Side-chain changes in an antibody Fv against a mycobacterial DUF222 protein

An arginine projects from a helix of the target, a DUF222 domain-containing protein from Mycobacterium, placing a positive charge beside a patch of leucines. The binder is an antibody Fv. All structures and binding outcomes described here come from computation, with none measured.

Target sequence: MEQLLKRVEKGSQVRGSDDDRVLEELKLHRDATPEGDLRSALAWLCNAQSRITSSPTTAHSREVLLAAYEVKRILATAGGTRR

Starting Fv: VH: EVQLQESGPGLVKPSETLSLTCTVSGFSLTSYDVSWVRQPPGKGLEWLGVMYFVEFANYNSVFKSRLTISKDNSKNQVSLKLSSVTAADTAVYYCARGGVKSLLLDYWGQGTLVTVSS VL: DIVLTQSPDSLAVSLGERATINCRASESLYSSGSNYLHWFQQKPGQPPKLLIYRASNRASGIPDRFSGSGSRTDFTLTISSLQAEDVAVYYCHQDLYFPLTFGGGTKVEIK

Folding the sequences together gives this model.
């Protein structure tokens, strides 16, 4: 997950990232995650990543980063920890 | 009242690192993005990068290998470092606040001139 | 990168007359119902000051002699009756795509 989030952040800094597998990998993590806050944050990140892929605006870049930050925040807490 | 103020050395030697600080007041760095913009004397404006209200930066690719933007929310400071400077980096450097949901630069600091000279 | 081309580079206008400044974007700046093109005024020794945001909205405290129009790739800043204090360089600016970019500027002077 951590390396995948770094790829998300890298892609958000360019217009039209050439890393075309990021959304697929995010969906796999979402689908493997039990219902709860982490799955909800991953769903938001998947939606944001889809928007930036089709329309790489500064607004969509900012939303991707917000969603990625929320996933990181949940992973960093004892209540949301997964190895 | 919203204020931004740039500070740092006015003179930097070639090949060294230019280091500037933007001190903000009247708003929180946890709520607003801050951009750095420069203007070479007698020339136009050039966007360098943004520090988001979350601790993440986006850089103009022209400068990305030399440029670092960081912040300290508790000190109300956004910092700029530009390594390996040349005379082409001589400019007035501004920090400017973005809006809550946009990068619109609605408040600017007064600017600080940095001269790169031997 | 989005290139913003301003015309003219400089403009001399008599007091009380109309000044018109054009900005052309290399790509459309229209997204989600808005045009992400803004206008700044810069007087000597001062930072840029926001005049017009999202093509046509005056910023707080800006006199109504300043107006913006246009859409997508072609934008215009109009000063309906030029005043002495309007002598400045005017820049268009886009924040729709990274990197953020500025036009080359238009210097407005009294004729």
């Amino acid at each position: 997950m951590e390396q995948l989030l770094k790829r998300v952040e890298k892609g958000s800094q360019v217009r039209g990232s050439d890393d075309d597998r990021v959304l697929e990998e995010l969906k796999l993590h979402r689908d493997a995650t039990p219902e709860g806050d982490l799955r909800s944050a991953l769903a938001w990140l998947c939606n944001a990543q889809s928007r930036i892929t089709s329309s790489p605006t500064t607004a969509h870049s900012r939303e991707v980063l917000l969603a990625a930050y929320e996933v990181k925040r949940i992973l960093a807490t004892a209540g949301g920890t997964r190895r | 009242e919203v204020q931004l103020q740039e500070s740092g050395p006015g003179l930097v030697k070639p090949s060294e690192t230019l280091s500037l600080t933007c001190t903000v007041s009247g708003f929180s760095l946890t709520s607003y993005d801050v951009s750095w913009v420069r203007q070479p004397p007698g020339k136009g404006l050039e966007w360098l990068g943004v520090m988001y209200f979350v601790e993440f930066a986006n850089y103009n690719s022209v400068f990305k290998s030399r440029l670092t933007i960081s912040k300290d929310n508790s000190k109300n400071q956004v910092s700029l470092k530009l390594s390996s400077v040349t005379a082409a980096d001589t400019a007035v450097y501004y920090c400017a606040r973005g809006g809550v949901k946009s990068l619109l630069l609605d408040y600017w600091g007064q600017g600080t001139l940095v001269t790169v000279s031997s | 990168d989005i290139v913003l081309t301003q015309s003219p580079d400089s403009l001399a206008v008599s007091l009380g007359e109309r000044a018109t400044i054009n900005c052309r974007a290399s790509e459309s700046l229209y997204s989600s119902g808005s045009n992400y093109l803004h206008w700044f005024q810069q007087k000597p020794g001062q930072p840029p000051k926001l005049l017009i945001y999202r093509a046509s909205n005056r910023a707080s405290g800006i006199p109504d002699r300043f107006s913006g129009s246009g859409s997508r790739t072609d934008f215009t800043l109009t000063i309906s009756s030029l005043q002495a204090e309007d002598v400045a360089v005017y820049y268009c600016h886009q924040d729709l795509y990274f990197p953020l970019t500025f036009g080359g500027g238009t210097k407005v002077e009294i004729k």

Heavy- and light-chain residues carry the prefixes H: and L:, and target residues have none. Numbering is sequential along each chain and follows no antibody scheme.

Initially, H:Asp33 forms a salt bridge with that arginine, Arg62, while CDR-H2 covers Leu65, Leu66 and Tyr69 and reaches Glu9 and Gln13. CDR-L3 lies along Pro56, Thr57, Thr58 and Ser61, and L:Glu27 pairs with Arg15. Each round is compared with the parent sequence, the best design up to that point.

Round 1 changes H:Phe56 to Arg, L:Leu96 to Gln and L:Phe98 to His, and predicted binding is greatly reduced. In the parent sequence, H:Phe56 packs against Glu9 and Leu65, L:Leu96 against Thr57, and L:Phe98 against Thr58 and Ser61. The variant has no reliable pose, so the cost of making these hydrophobic side chains polar can only be inferred.

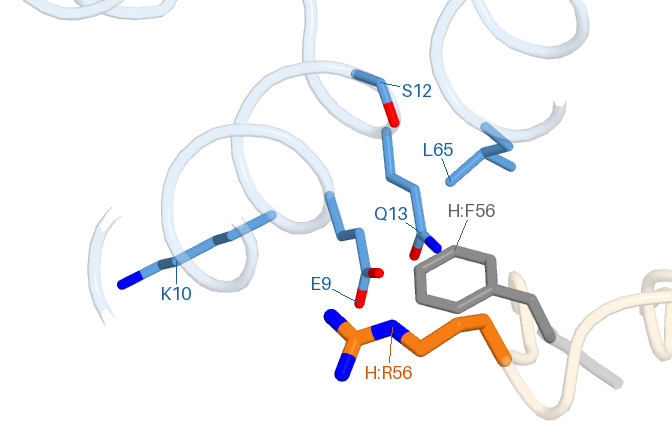
H:Phe56 to Arg near Glu9, Gln13 and Leu65, with the old side chain gray, the new one orange and target residues blue. The close-ups each come from a single predicted structure, whose polar contacts are dashed; only those that persist from model to model count as bonds in the text.

In round 2, L:Ser31 to Thr with L:Leu100 to Phe is expected to hurt badly. The original residues only graze Thr57 and Thr58, respectively. The larger replacements may crowd the loops, but no dependable pose emerges to show this.

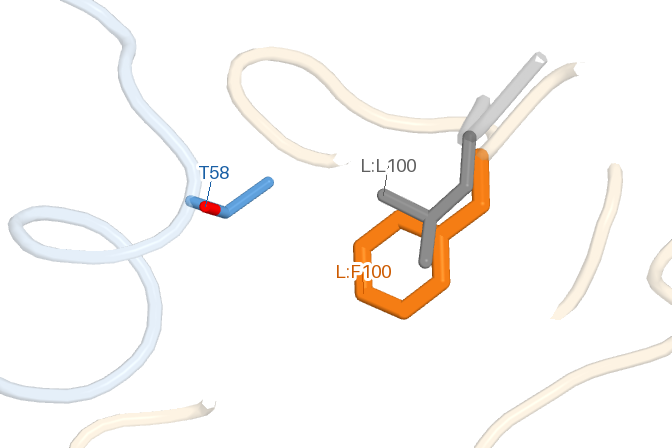
L:Leu100 to Phe beside Thr58.

Round 3 changes L:Leu100 to Ile alone, leaving predicted binding essentially unchanged. Isoleucine matches leucine in size and hydrophobicity and brushes Thr58 just as lightly. The parent sequence stays.

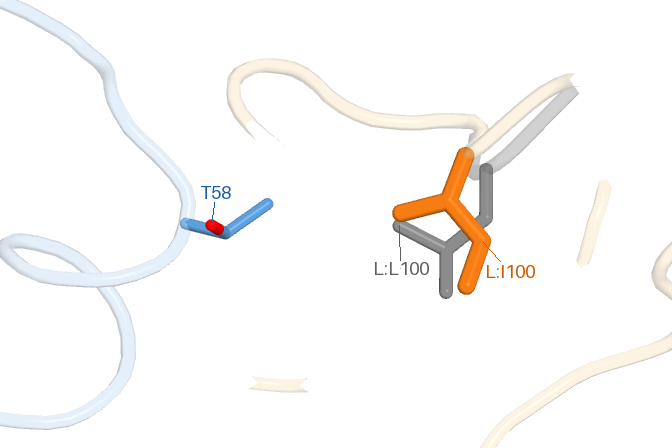
L:Leu100 to Ile beside Thr58.

Round 4 combines H:Phe56 to Tyr with L:Phe98 to Trp, and predicted binding is improved. The tyrosine still rests on Glu9 and Leu65. The tryptophan keeps the packing on Thr58 and Ser61 and adds hydrogen bonds to Ser61 and the Ser12 backbone, although framework H:Lys64 loses its bond to Gln13. An indole offers a donor that phenylalanine lacks, a plausible source of the gain, but neither change is tested alone. Both enter the parent sequence.

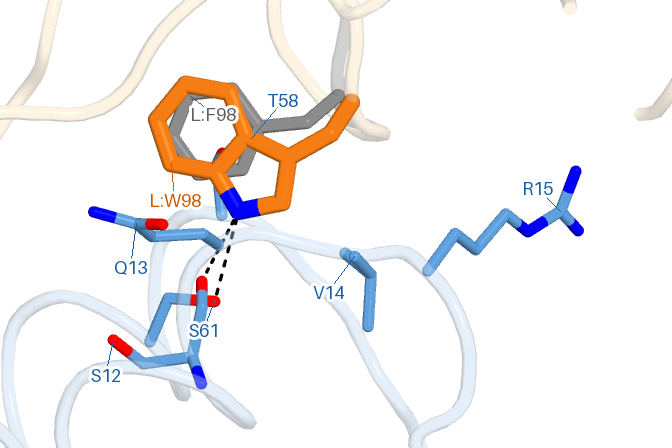
L:Phe98 to Trp among Ser12, Thr58 and Ser61.

Round 5, L:Ser31 to Asn with L:Tyr97 to Thr, is predicted to diminish binding sharply. The tyrosine ring lies against Arg15, Pro56 and Thr57, whereas the small threonine merely skims Pro56 and Thr58. New hydrogen bonds, from L:Asn31 to Ser55 and from H:Tyr56 to Glu9 and Lys72, apparently cannot make up for the lost packing.

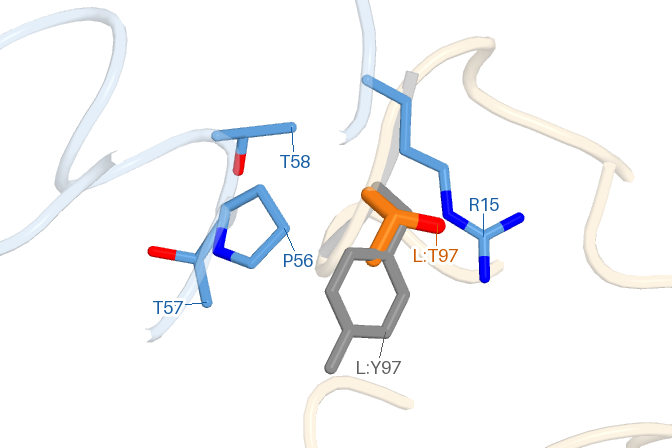
L:Tyr97 to Thr near Arg15, Pro56, Thr57 and Thr58.

Round 6 makes H:Ser31 to Thr, H:Glu55 to Gly and H:Tyr56 to Lys, with predicted binding about the same. H:31 and H:55 have no stable target contact before or after. H:Lys56 trades packing on Glu9 and Leu65 for a salt bridge with Glu9, and H:Lys64 regains its bond to Gln13. The new lysine also approaches the like charge of Lys72, so gains and losses may cancel. The parent sequence is retained.

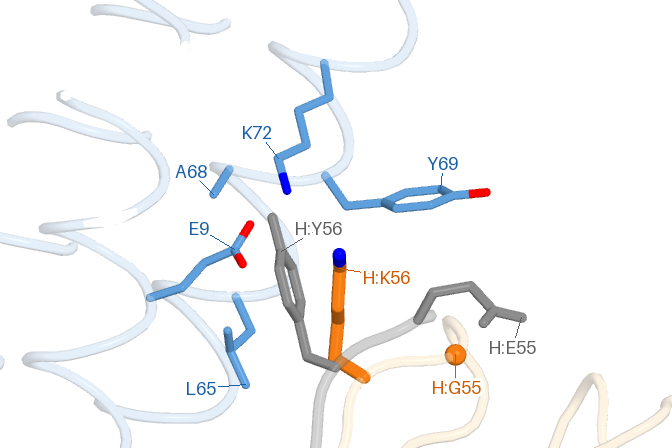
H:Tyr56 to Lys and H:Glu55 to Gly near Glu9, Leu65 and Lys72.

In round 7, L:Leu96 to Tyr and L:Tyr97 to Arg together are expected to hurt considerably. L:Tyr96 preserves the packing on Thr57 and the backbone hydrogen bonds to Thr58. L:Arg97, however, has only glancing contact with Pro56, Thr57 and Thr58, and the L:Glu27 salt bridge to Arg15 disappears. Replacing a ring with a positive charge next to Arg15 is the likelier problem.

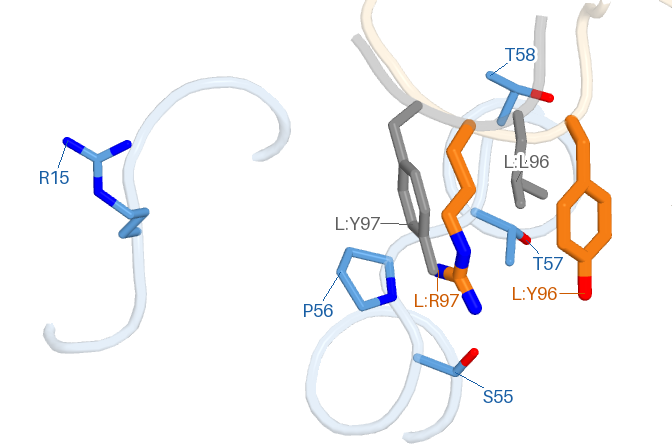
L:Leu96 to Tyr and L:Tyr97 to Arg near Arg15, Pro56, Thr57 and Thr58.

Round 8 changes H:Tyr56 to Trp, L:Leu96 to His and L:Trp98 to Lys, and predicted binding is much reduced. The complex cannot be placed with confidence. A flexible lysine is probably a poor substitute for the indole against Ser12, Thr58 and Ser61, but the other changes also disturb packing positions and may contribute.

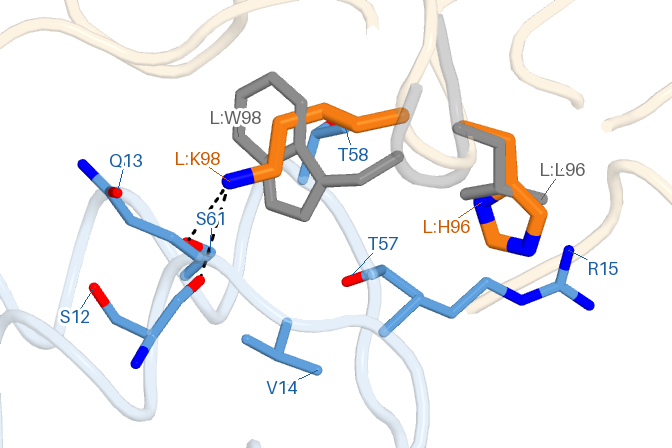
L:Trp98 to Lys and L:Leu96 to His near Ser12, Thr57, Thr58 and Ser61.

Round 9, H:Tyr52 to His, is predicted to boost binding. Both rings pack against Leu65, so the contacts do not explain the gain, though a smaller ring may fit more easily. The histidine is carried forward.

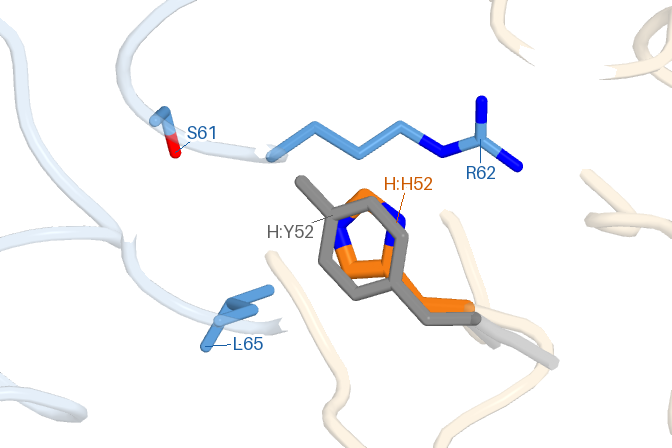
H:Tyr52 to His near Ser61, Arg62 and Leu65.

Round 10 brings H:Phe53 to Ile, H:Tyr56 to Pro and H:Lys101 to Gly, a set expected to help. H:Ile53 stays on Leu66, H:Pro56 stays on Glu9 and Leu65, and neighboring H:Val54 gains packing on Leu66. Compact side chains may let CDR-H2 settle against the helix, and proline may stiffen the loop. In CDR-H3, glycine removes a positive charge near Arg62 while keeping only marginal contact. The effects cannot be separated, and all three changes join the parent sequence.

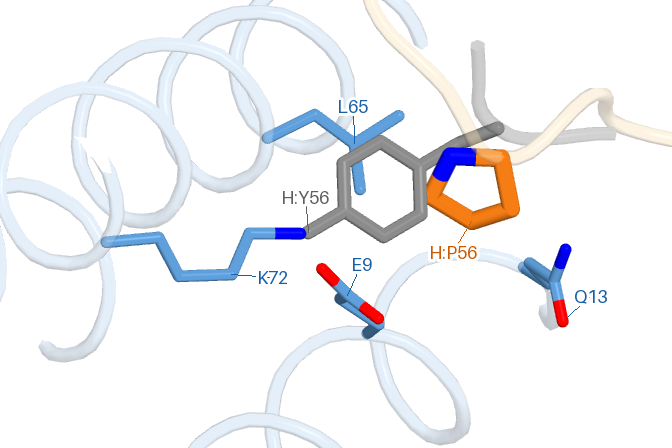
H:Tyr56 to Pro near Glu9, Gln13, Leu65 and Lys72.

Round 11 changes H:Asp33 to Tyr, H:Asn58 to Gln and H:Gly101 to Lys, and predicted binding falls steeply. The tyrosine packs on Arg62 but cannot form the salt bridge, and H:Ile53 leaves Leu66. Those losses seem to outweigh new hydrogen bonds from H:Gln58 to the Gln13 backbone and from the H:Lys101 backbone to Arg62, along with added packing of H:Leu103 on Arg62.

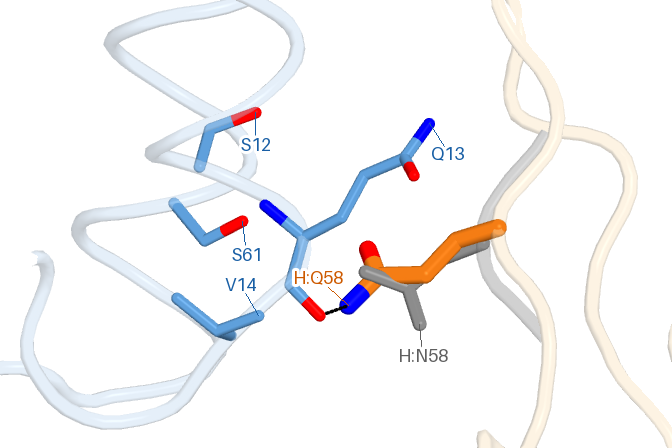
H:Asn58 to Gln near Ser12, Gln13 and Val14.

In round 12, H:Ala57 to Asn with L:Leu100 to Gly is predicted to diminish binding severely. In the parent sequence, the H:Ala57 backbone bonds to Gln13 and L:Leu100 lightly touches Thr58. Either change could reshape its loop, but the pose is too uncertain to tell.

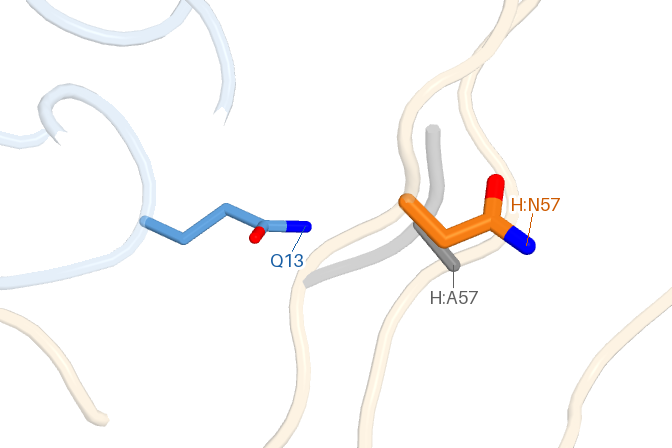
H:Ala57 to Asn beside Gln13, with the variant laid onto the earlier design's pose.

Round 13 pairs H:Asp33 to Glu with H:Pro56 to Met, and predicted binding is reduced. The Arg62 salt bridge survives, and methionine adds Tyr69 to the packing on Glu9 and Leu65. The contacts therefore give no clear cause, though both replacements are longer and more flexible and may cost more to hold in place.

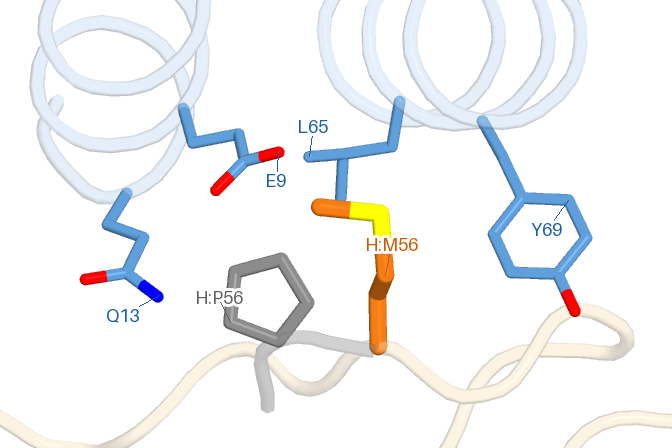
H:Pro56 to Met near Glu9, Leu65 and Tyr69.

Round 14 makes H:Asp33 to Gln, H:Pro56 to Lys and L:Tyr97 to Asp, which is expected to hurt greatly. The Fv adopts a different pose. L:Asp97 leaves Arg15, Pro56 and Thr57 to pack on Thr58 and pair with Arg62, while neutral H:Gln33 only grazes Arg51 and Glu63. H:Lys56 moves to Trp44 and pairs with Glu70, close to the like charge of Arg73. Relocating the acid may have drawn the binder into this less favorable arrangement.

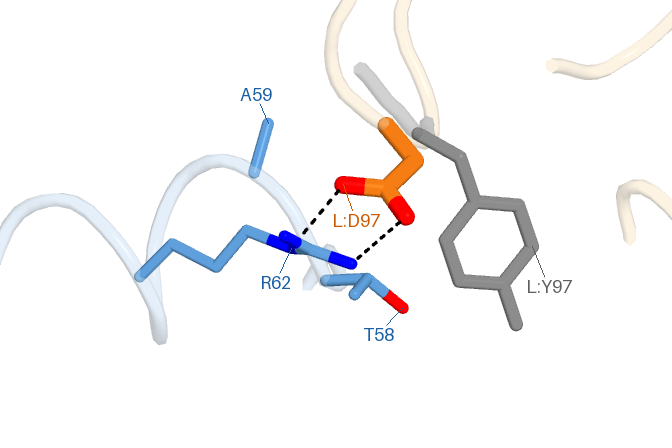
L:Tyr97 to Asp near Thr58, Ala59 and Arg62, with the old binder laid onto the new pose.

In round 15, H:Asp33 to Trp alone leaves predicted binding much reduced. Packing on Arg62 replaces the salt bridge, H:Leu103 loses Thr58, and L:Trp98 loses its bond to the Ser12 backbone. The bulky ring apparently both forfeits the charge pairing and unsettles nearby contacts.

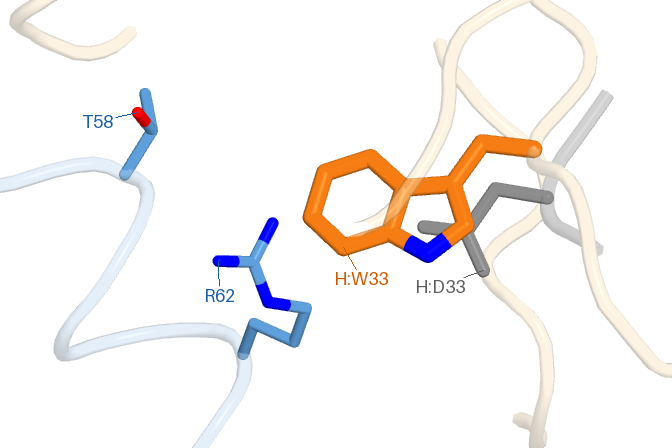
H:Asp33 to Trp beside Thr58 and Arg62.

Round 16 changes H:Asp33 to Tyr, H:Val54 to Leu and L:Tyr97 to Ala, and is predicted to diminish binding markedly. No trustworthy pose is found. The changes remove the acid facing Arg62 and the ring on Arg15, Pro56 and Thr57, and enlarge the residue against Leu65, Leu66 and Tyr69, so several causes are possible.

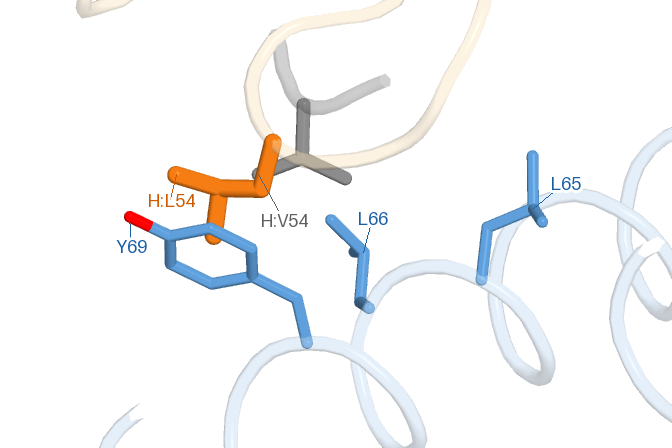
H:Val54 to Leu near Leu65, Leu66 and Tyr69, with the variant laid onto the earlier design's pose.

The best design is that of round 10, carrying H:His52, H:Ile53, H:Pro56, H:Gly101 and L:Trp98. Its modelled interface is confident, and its predicted binding is greatly improved over the start.

Final Fv: VH: EVQLQESGPGLVKPSETLSLTCTVSGFSLTSYDVSWVRQPPGKGLEWLGVMHIVEPANYNSVFKSRLTISKDNSKNQVSLKLSSVTAADTAVYYCARGGVGSLLLDYWGQGTLVTVSS VL: DIVLTQSPDSLAVSLGERATINCRASESLYSSGSNYLHWFQQKPGQPPKLLIYRASNRASGIPDRFSGSGSRTDFTLTISSLQAEDVAVYYCHQDLYWPLTFGGGTKVEIK

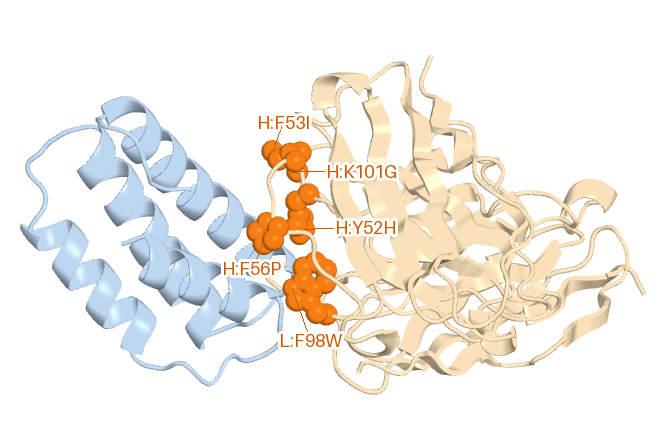
The final complex, with the target pale blue, the binder pale orange and side chains that differ from the start as orange spheres.

The predictions favor a short acid at H:33 facing Arg62, and compact side chains over Leu65, Leu66 and Tyr69, here H:His52, H:Ile53, H:Val54 and H:Pro56. On the light chain they favor tyrosine at L:97 against Arg15, Pro56 and Thr57, and tryptophan at L:98 to combine packing with hydrogen bonds at Ser12 and Ser61. The best design also retains the L:Glu27 salt bridge to Arg15 and the backbone bonds from L:Asp95 and L:Leu96 to Thr58 and from H:Ala57 to Gln13. Leucine and isoleucine serve equally at L:100.

The predictions disfavor neutral or bulky replacements at H:33 and small or charged ones at L:97, and added polar contacts do not rescue such variants. Apart from H:His52, the H:Trp33 result and the tolerance at L:100, these preferences are inferred from changes made in combination or from contacts that persist.